# Designing a minibinder against a lactococcin 972 family bacteriocin

The target was a lactococcin 972 family bacteriocin from Actinomycetaceae.

Target sequence: MNNKRRTFLAAAVAATITLGGASMAFAEDILGGNWYYGTNYATGNASSSFYHSTSHHWTSIGTSSGKYARDEAGAGNTASTWLWRTPGSSVEFKAGANGYTKTR

Starting binder sequence: SEEEEQAIANLLIAALSQAVNAGDLKAVRVILSQMEEFAKTSSSRVADRLLRIIESGEEYLDFVDSQ

Backbone model:
Amino acid sequence: MNNKRRTFLAAAVAATITLGGASMAFAEDILGGNWYYGTNYATGNASSSFYHSTSHHWTSIGTSSGKYARDEAGAGNTASTWLWRTPGSSVEFKAGANGYTKTR
Amino acid sequence: SEEEEQAIANLLIAALSQAVNAGDLKAVRVILSQMEEFAKTSSSRVADRLLRIIESGEEYLDFVDSQ
């Protein structure tokens, strides 16, 4: 594996751990994959990462004001996304695979 | 490749999140600029993904400037 591919793997791992100390973050095993999502309640960051070893999959973050961020990934890769919104605003997290969706 | 582009996008998004968490406005502006430049040479799918993230980062900066 060349340096660019090692860098990609390190970046993918780093992307799943980005919320910081003032955060409420959750980890769930759902739909055959691993879902990590949450917010930094002081700064307004929201992050969602969904890994699935066998299927195409996706994750998203949305707000009632219509802000939306989504990522999709193939088997063996992590789908991850991020958005900022005013601290205290509600957010909705989704993850999906094989035609099924989980919402938090 | 688009796979490599998505991995680079993931790295930039993680860096942006970290800079916002730290309140490091100079880092946020640098990372947003890097995202804009990368989007210009990326596939349309990666570029569209980055543009939504960039919009959110700019909203953060606008919010901070309004405080």

All structures and outcomes here come from computed predictions of the interface, not from measurements.

## Along the first helix

S17K left the design a weaker predicted binder than the starting sequence, which remained the reference (the best design so far). The binder's Ser17 had packed against target Trp82 and hydrogen-bonded to it, to Asn45 and to the Thr18 backbone. The variant could not be placed reliably, perhaps because lysine was too long for this site.

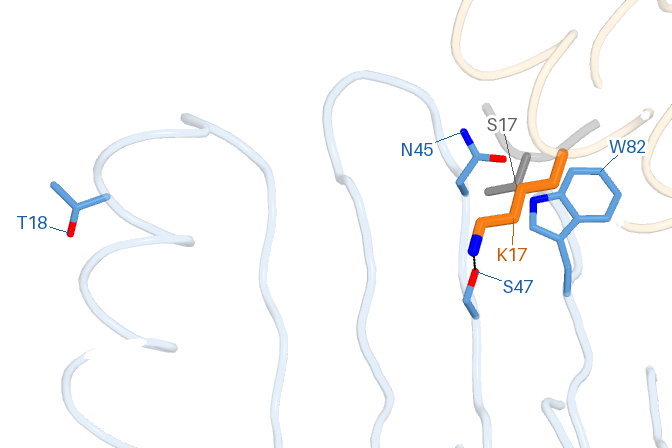
S17K near target Thr18, Asn45 and Trp82, with the old side chain gray, the new one orange and target residues blue. Throughout, dashed lines are the polar contacts of just the one model drawn; the text counts only contacts that most of the models share.

The I8W variant was predicted to keep roughly the affinity of the reference and was not retained. The binder's Ile8 had rested against target Phe8, whereas tryptophan lay against Thr7, exchanging one packing partner for another.

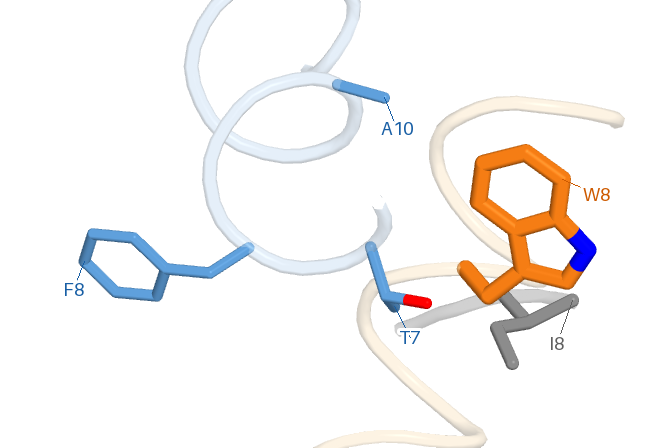
I8W beside target Thr7, Phe8 and Ala10.

V20L rendered the modelled binder far less sticky toward the target. Its Val20 had fitted against target Asn45 and Trp82, and with leucine no dependable binding arrangement emerged. The site may have lacked room for the longer side chain, and valine stayed.

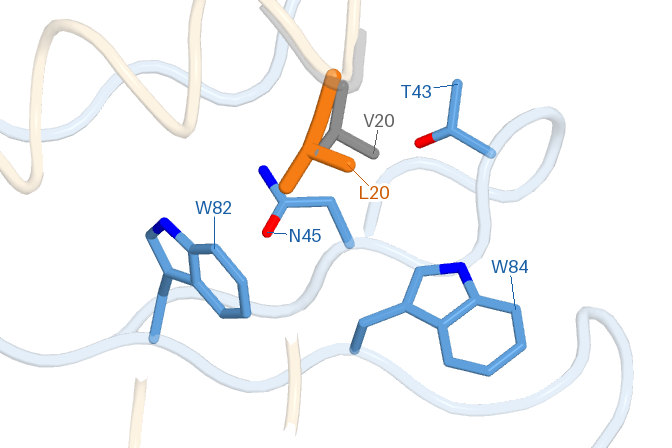
V20L near target Asn45, Trp82 and Trp84.

## The target strands from Asp71 to Trp84

With N10M and R49K applied together, predicted binding was enhanced, and this variant became the reference. The binder's Asn10 had only grazed target Asp71 and Ser80, while Met10 packed against Thr78 and Ser80. In the binder's third helix, Lys49 preserved arginine's packing and salt bridge with target Asp71 and its hydrogen bond to the Ser80 backbone. Binder Ser17 and Asn21 lost some contacts, and neither change could be credited alone.

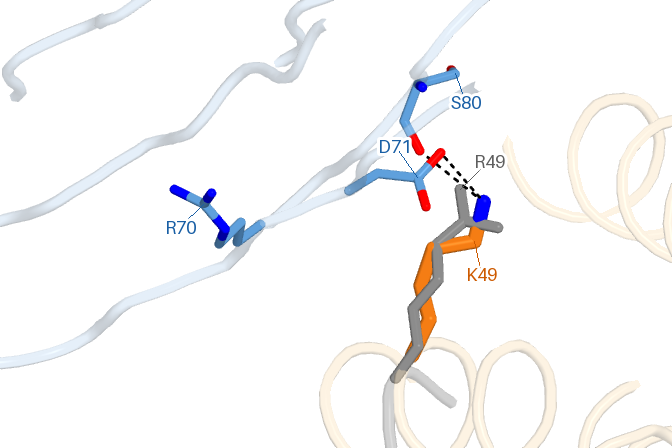
R49K beside target Arg70, Asp71 and Ser80.

Relative to the reference, I53M made the computed interaction much weaker and was discarded. Methionine still touched target Trp82, as isoleucine had, but the binder shifted, and its Met10 and Ile13 lost their packing despite new contacts elsewhere. The stiffer, branched isoleucine may have held the helices in register.

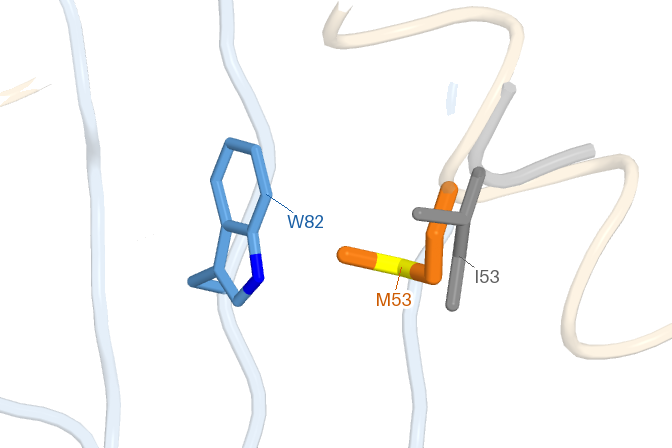
I53M at target Trp82, with the old binder laid onto the new pose.

The paired changes Y60R and F63H greatly weakened the predicted interaction and were dropped. Both original binder rings had lain against target Trp84, with Phe63 also reaching target Pro87. The variant found no convincing placement, suggesting that this patch preferred hydrophobic rings to more polar groups, although the two effects could not be separated.

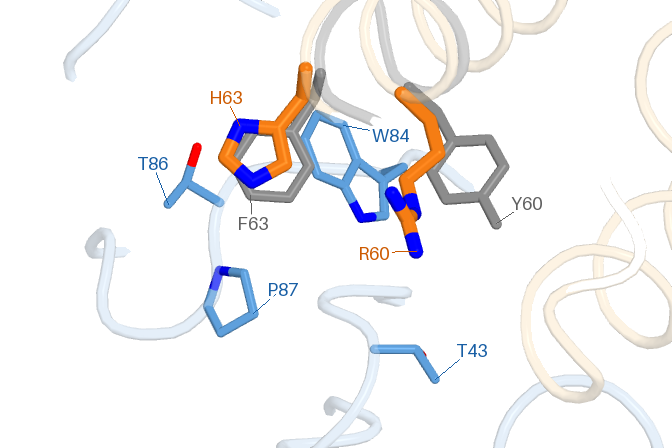
Y60R and F63H near target Trp84, Thr86 and Pro87.

F63W left the design a far stronger predicted binder and was carried forward. Like phenylalanine, the binder's Trp63 packed against target Trp84 and Pro87, and its Asn21 gained packing against target Asn45. The broader indole ring probably covered the same hydrophobic patch more fully.

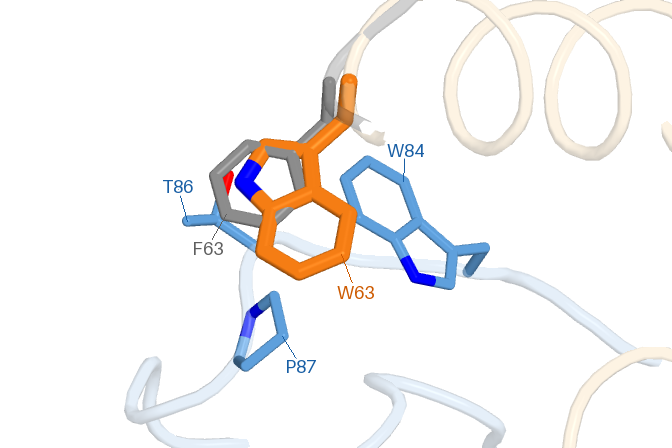
F63W beside target Trp84, Thr86 and Pro87.

The M10N variant was predicted to gain affinity and became the reference. Where methionine had packed against target Thr78, the restored asparagine hydrogen-bonded to that residue's backbone and rested on Ser80. The binder shifted, its Gln6 forming hydrogen bonds to target Asp71 and the Glu72 backbone, and its Arg45 a salt bridge to Asp71. This wider polar network plausibly explained the gain.

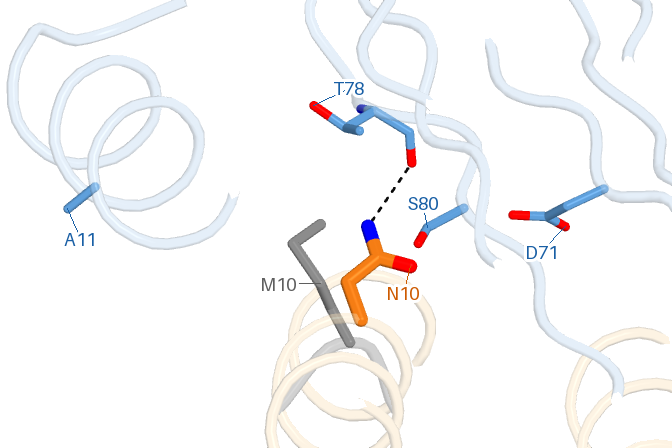
M10N near target Asp71, Thr78 and Ser80.

K49M rendered the binder much less adhesive in the prediction, so lysine stayed. Methionine preserved the packing against target Asp71 but lost the salt bridge and the hydrogen bond to the Ser80 backbone. Because the two side chains are similar in shape, lysine's charged tip was probably what mattered.

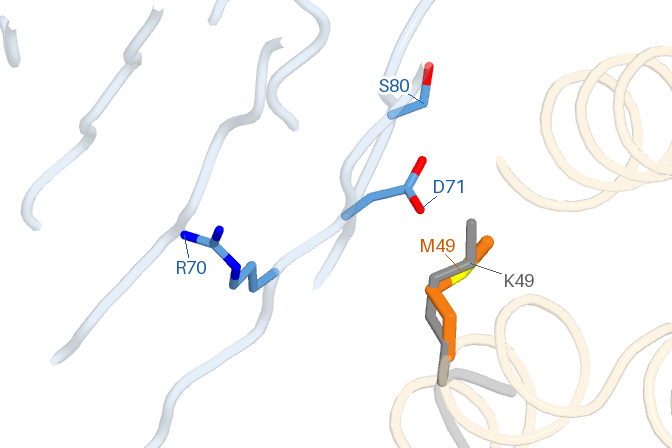
K49M beside target Arg70, Asp71 and Ser80.

## Polar contacts across both helices

With R45K applied, computed binding was roughly maintained, and the reference stood. The binder's Arg45 had formed a salt bridge with target Asp71 and a hydrogen bond to the Glu72 backbone, whereas lysine only brushed Glu72. This bridge therefore seemed more dispensable than the one from binder Lys49.

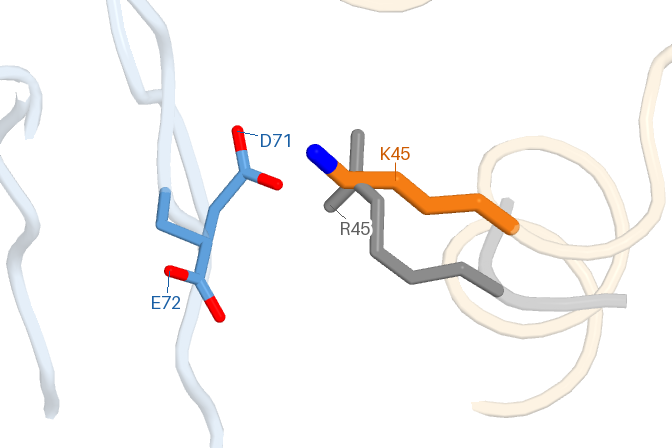
R45K near target Asp71 and Glu72.

Relative to the reference, Q6S made the predicted interaction neither clearly stronger nor weaker and was not adopted. The binder's Gln6 had hydrogen-bonded to target Asp71 and the backbones of Glu72 and Thr78. Serine made no lasting contact, so those bonds apparently added little net benefit.

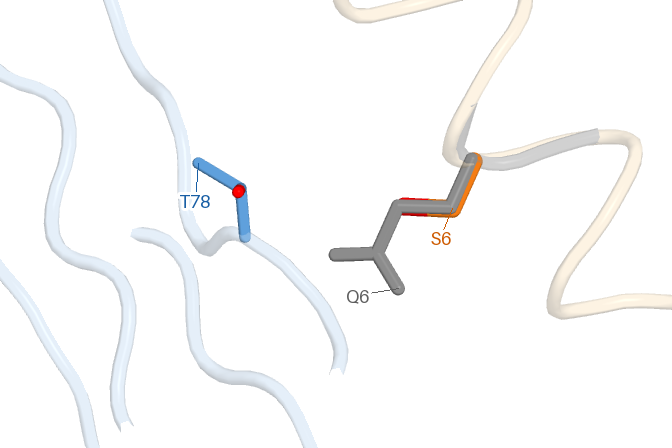
Q6S near target Thr78, with the old binder laid onto the new pose.

E3F left the modelled interaction essentially alone and was set aside. Glutamate and phenylalanine both packed against target Asn77, so the ring found no new partner, although binder Ile13 gained contact with target Ser80.

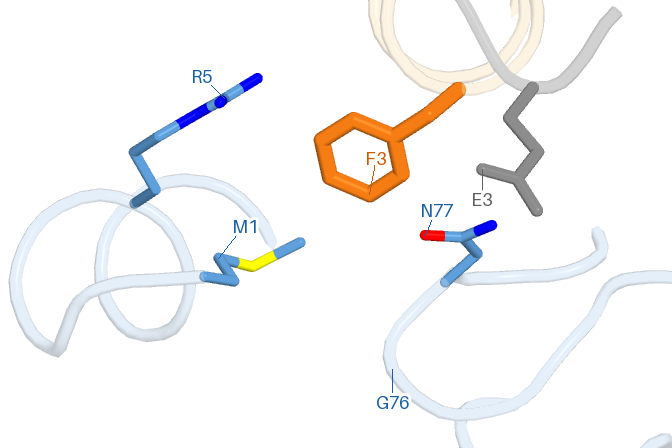
E3F near target Arg5, Gly76 and Asn77.

S17K, tried on the current reference, left the design a weaker predicted binder and was again rejected. Serine's hydrogen bond to target Asn45 gave way to one from lysine to target Ser47. The longer side chain seemingly reached past the more useful partner.

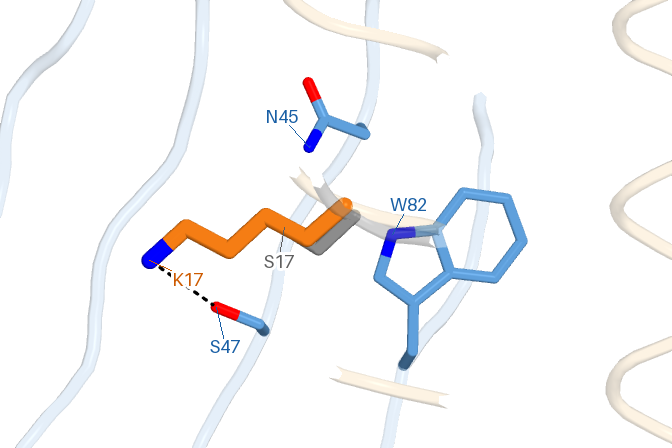
S17K among target Asn45, Ser47 and Trp82.

The E59S variant was predicted to lose a great deal of affinity, and glutamate was kept. Serine still touched target Trp84 but could not replace the salt bridge from binder Glu59 to target Lys67. Binder Gln6 also lost a hydrogen bond, but the missing charge pair was the likelier cause.

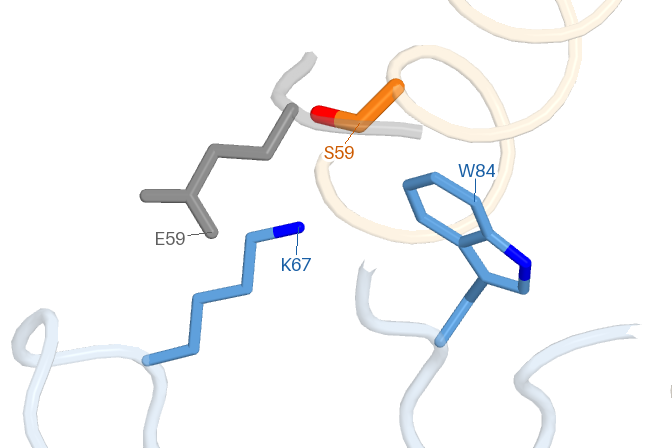
E59S beside target Lys67 and Trp84.

Q6L rendered the modelled binder far less sticky and was discarded. Leucine lost glutamine's hydrogen bonds and made no stable contact with the target. Serine had lost the same bonds without penalty, however, so the contacts did not explain this result.

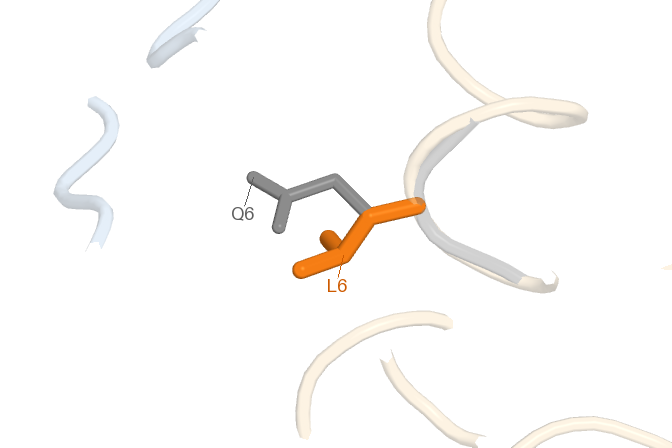
Q6L, with the old binder laid onto the new pose and no target residue close enough to draw.

With E3Y applied, predicted binding stayed about level, and the reference was unchanged. Tyrosine rested against target Asn77 as glutamate had, while binder Ile13 again picked up target Ser80. Binder position 3 appeared indifferent to the choice between an acid and an aromatic ring.

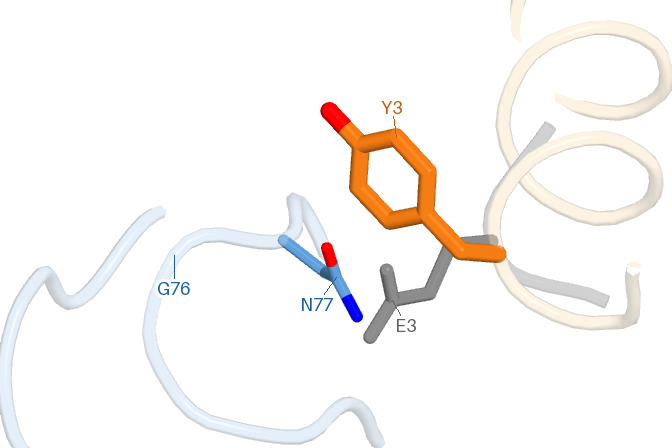
E3Y beside target Gly76 and Asn77.

## Around target Asn45 and Trp82

Relative to the reference, S17D made the computed interaction stronger and was carried forward. The binder's Ser17 had by then bonded only to target Asn45; aspartate kept that partner and added a hydrogen bond and packing with Trp82. Nearby, binder Ile13 gained packing while Val20 and Asn21 lost some. A short hydrogen-bond acceptor probably suited the target's amide and indole NH groups, which would also explain why lysine, a long donor, fared poorly.

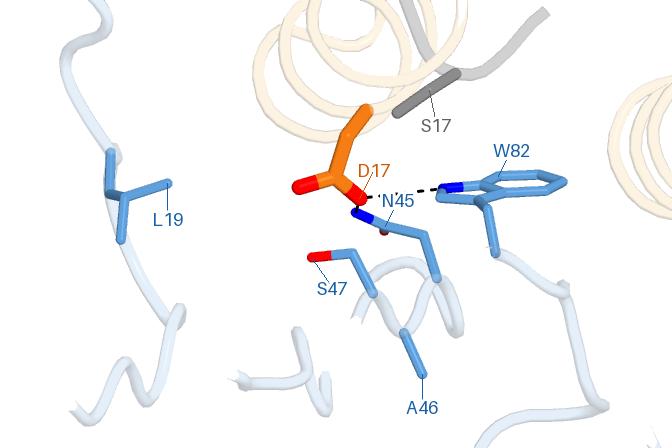
S17D among target Asn45, Ser47 and Trp82.

N21Y had little effect on the predicted interaction and was not kept. The binder's Asn21 had hydrogen-bonded to target Ser23, Asn40 and Asn45, whereas tyrosine simply packed against Asn40. That packing, with renewed contact between binder Val20 and target Trp82, may have offset the lost bonds.

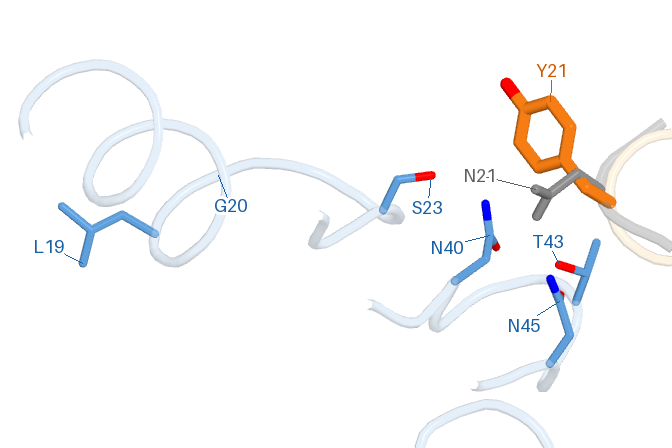
N21Y near target Ser23, Asn40 and Asn45.

S56I left the design about as good a predicted binder as the reference, so serine remained. Serine had touched target Trp82 and hydrogen-bonded to the Trp84 backbone, while isoleucine packed against Trp82, Leu83 and Trp84. Amid several adjustments elsewhere, broader hydrophobic contact apparently balanced the lost bond.

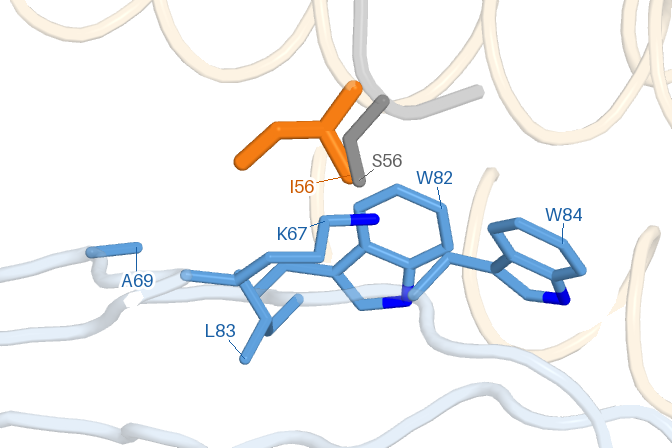
S56I beside target Trp82, Leu83 and Trp84.

## The whole interface

The best design differed from the start by S17D, R49K and F63W, position 10 having returned to asparagine. It was predicted to bind far better than the starting binder, with a confidently modelled interface.

Final binder sequence: SEEEEQAIANLLIAALDQAVNAGDLKAVRVILSQMEEFAKTSSSRVADKLLRIIESGEEYLDWVDSQ

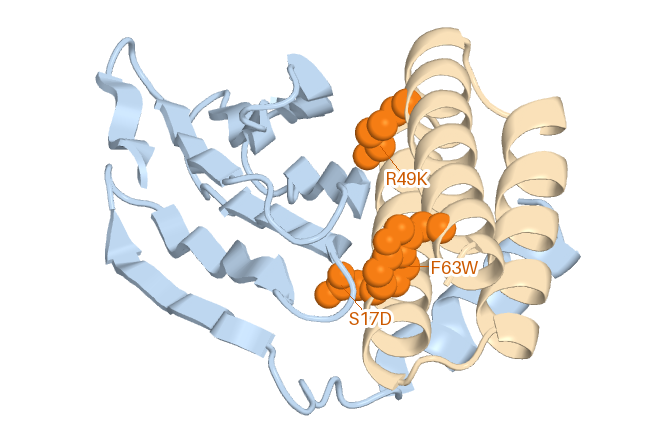
The final complex, with the target pale blue, the binder pale orange and side chains that differ from the start as orange spheres.

The predictions favored a binder that covered target Trp82 and Trp84 with closely fitting hydrophobic side chains. Binder Ile13, Leu16 and Ile53 surrounded the first, with Val20 alongside, while Tyr60 and Trp63 covered the second. A larger aromatic ring helped greatly at position 63, but even the conservative changes V20L and I53M were costly, as was making positions 60 and 63 more polar together.

Around this core, the predictions favored a positive charge at binder position 49 facing target Asp71, an acid at 59 facing target Lys67, a short acceptor at 17 facing target Asn45 and Trp82, and, with Lys49 and Trp63 in place, asparagine over methionine at 10. They argued against removing the charge at 49 or 59, and against lysine at 17 or leucine at 6. Binder positions 3, 21, 45 and 56 tolerated the replacements tried, with no clear gain in predicted binding.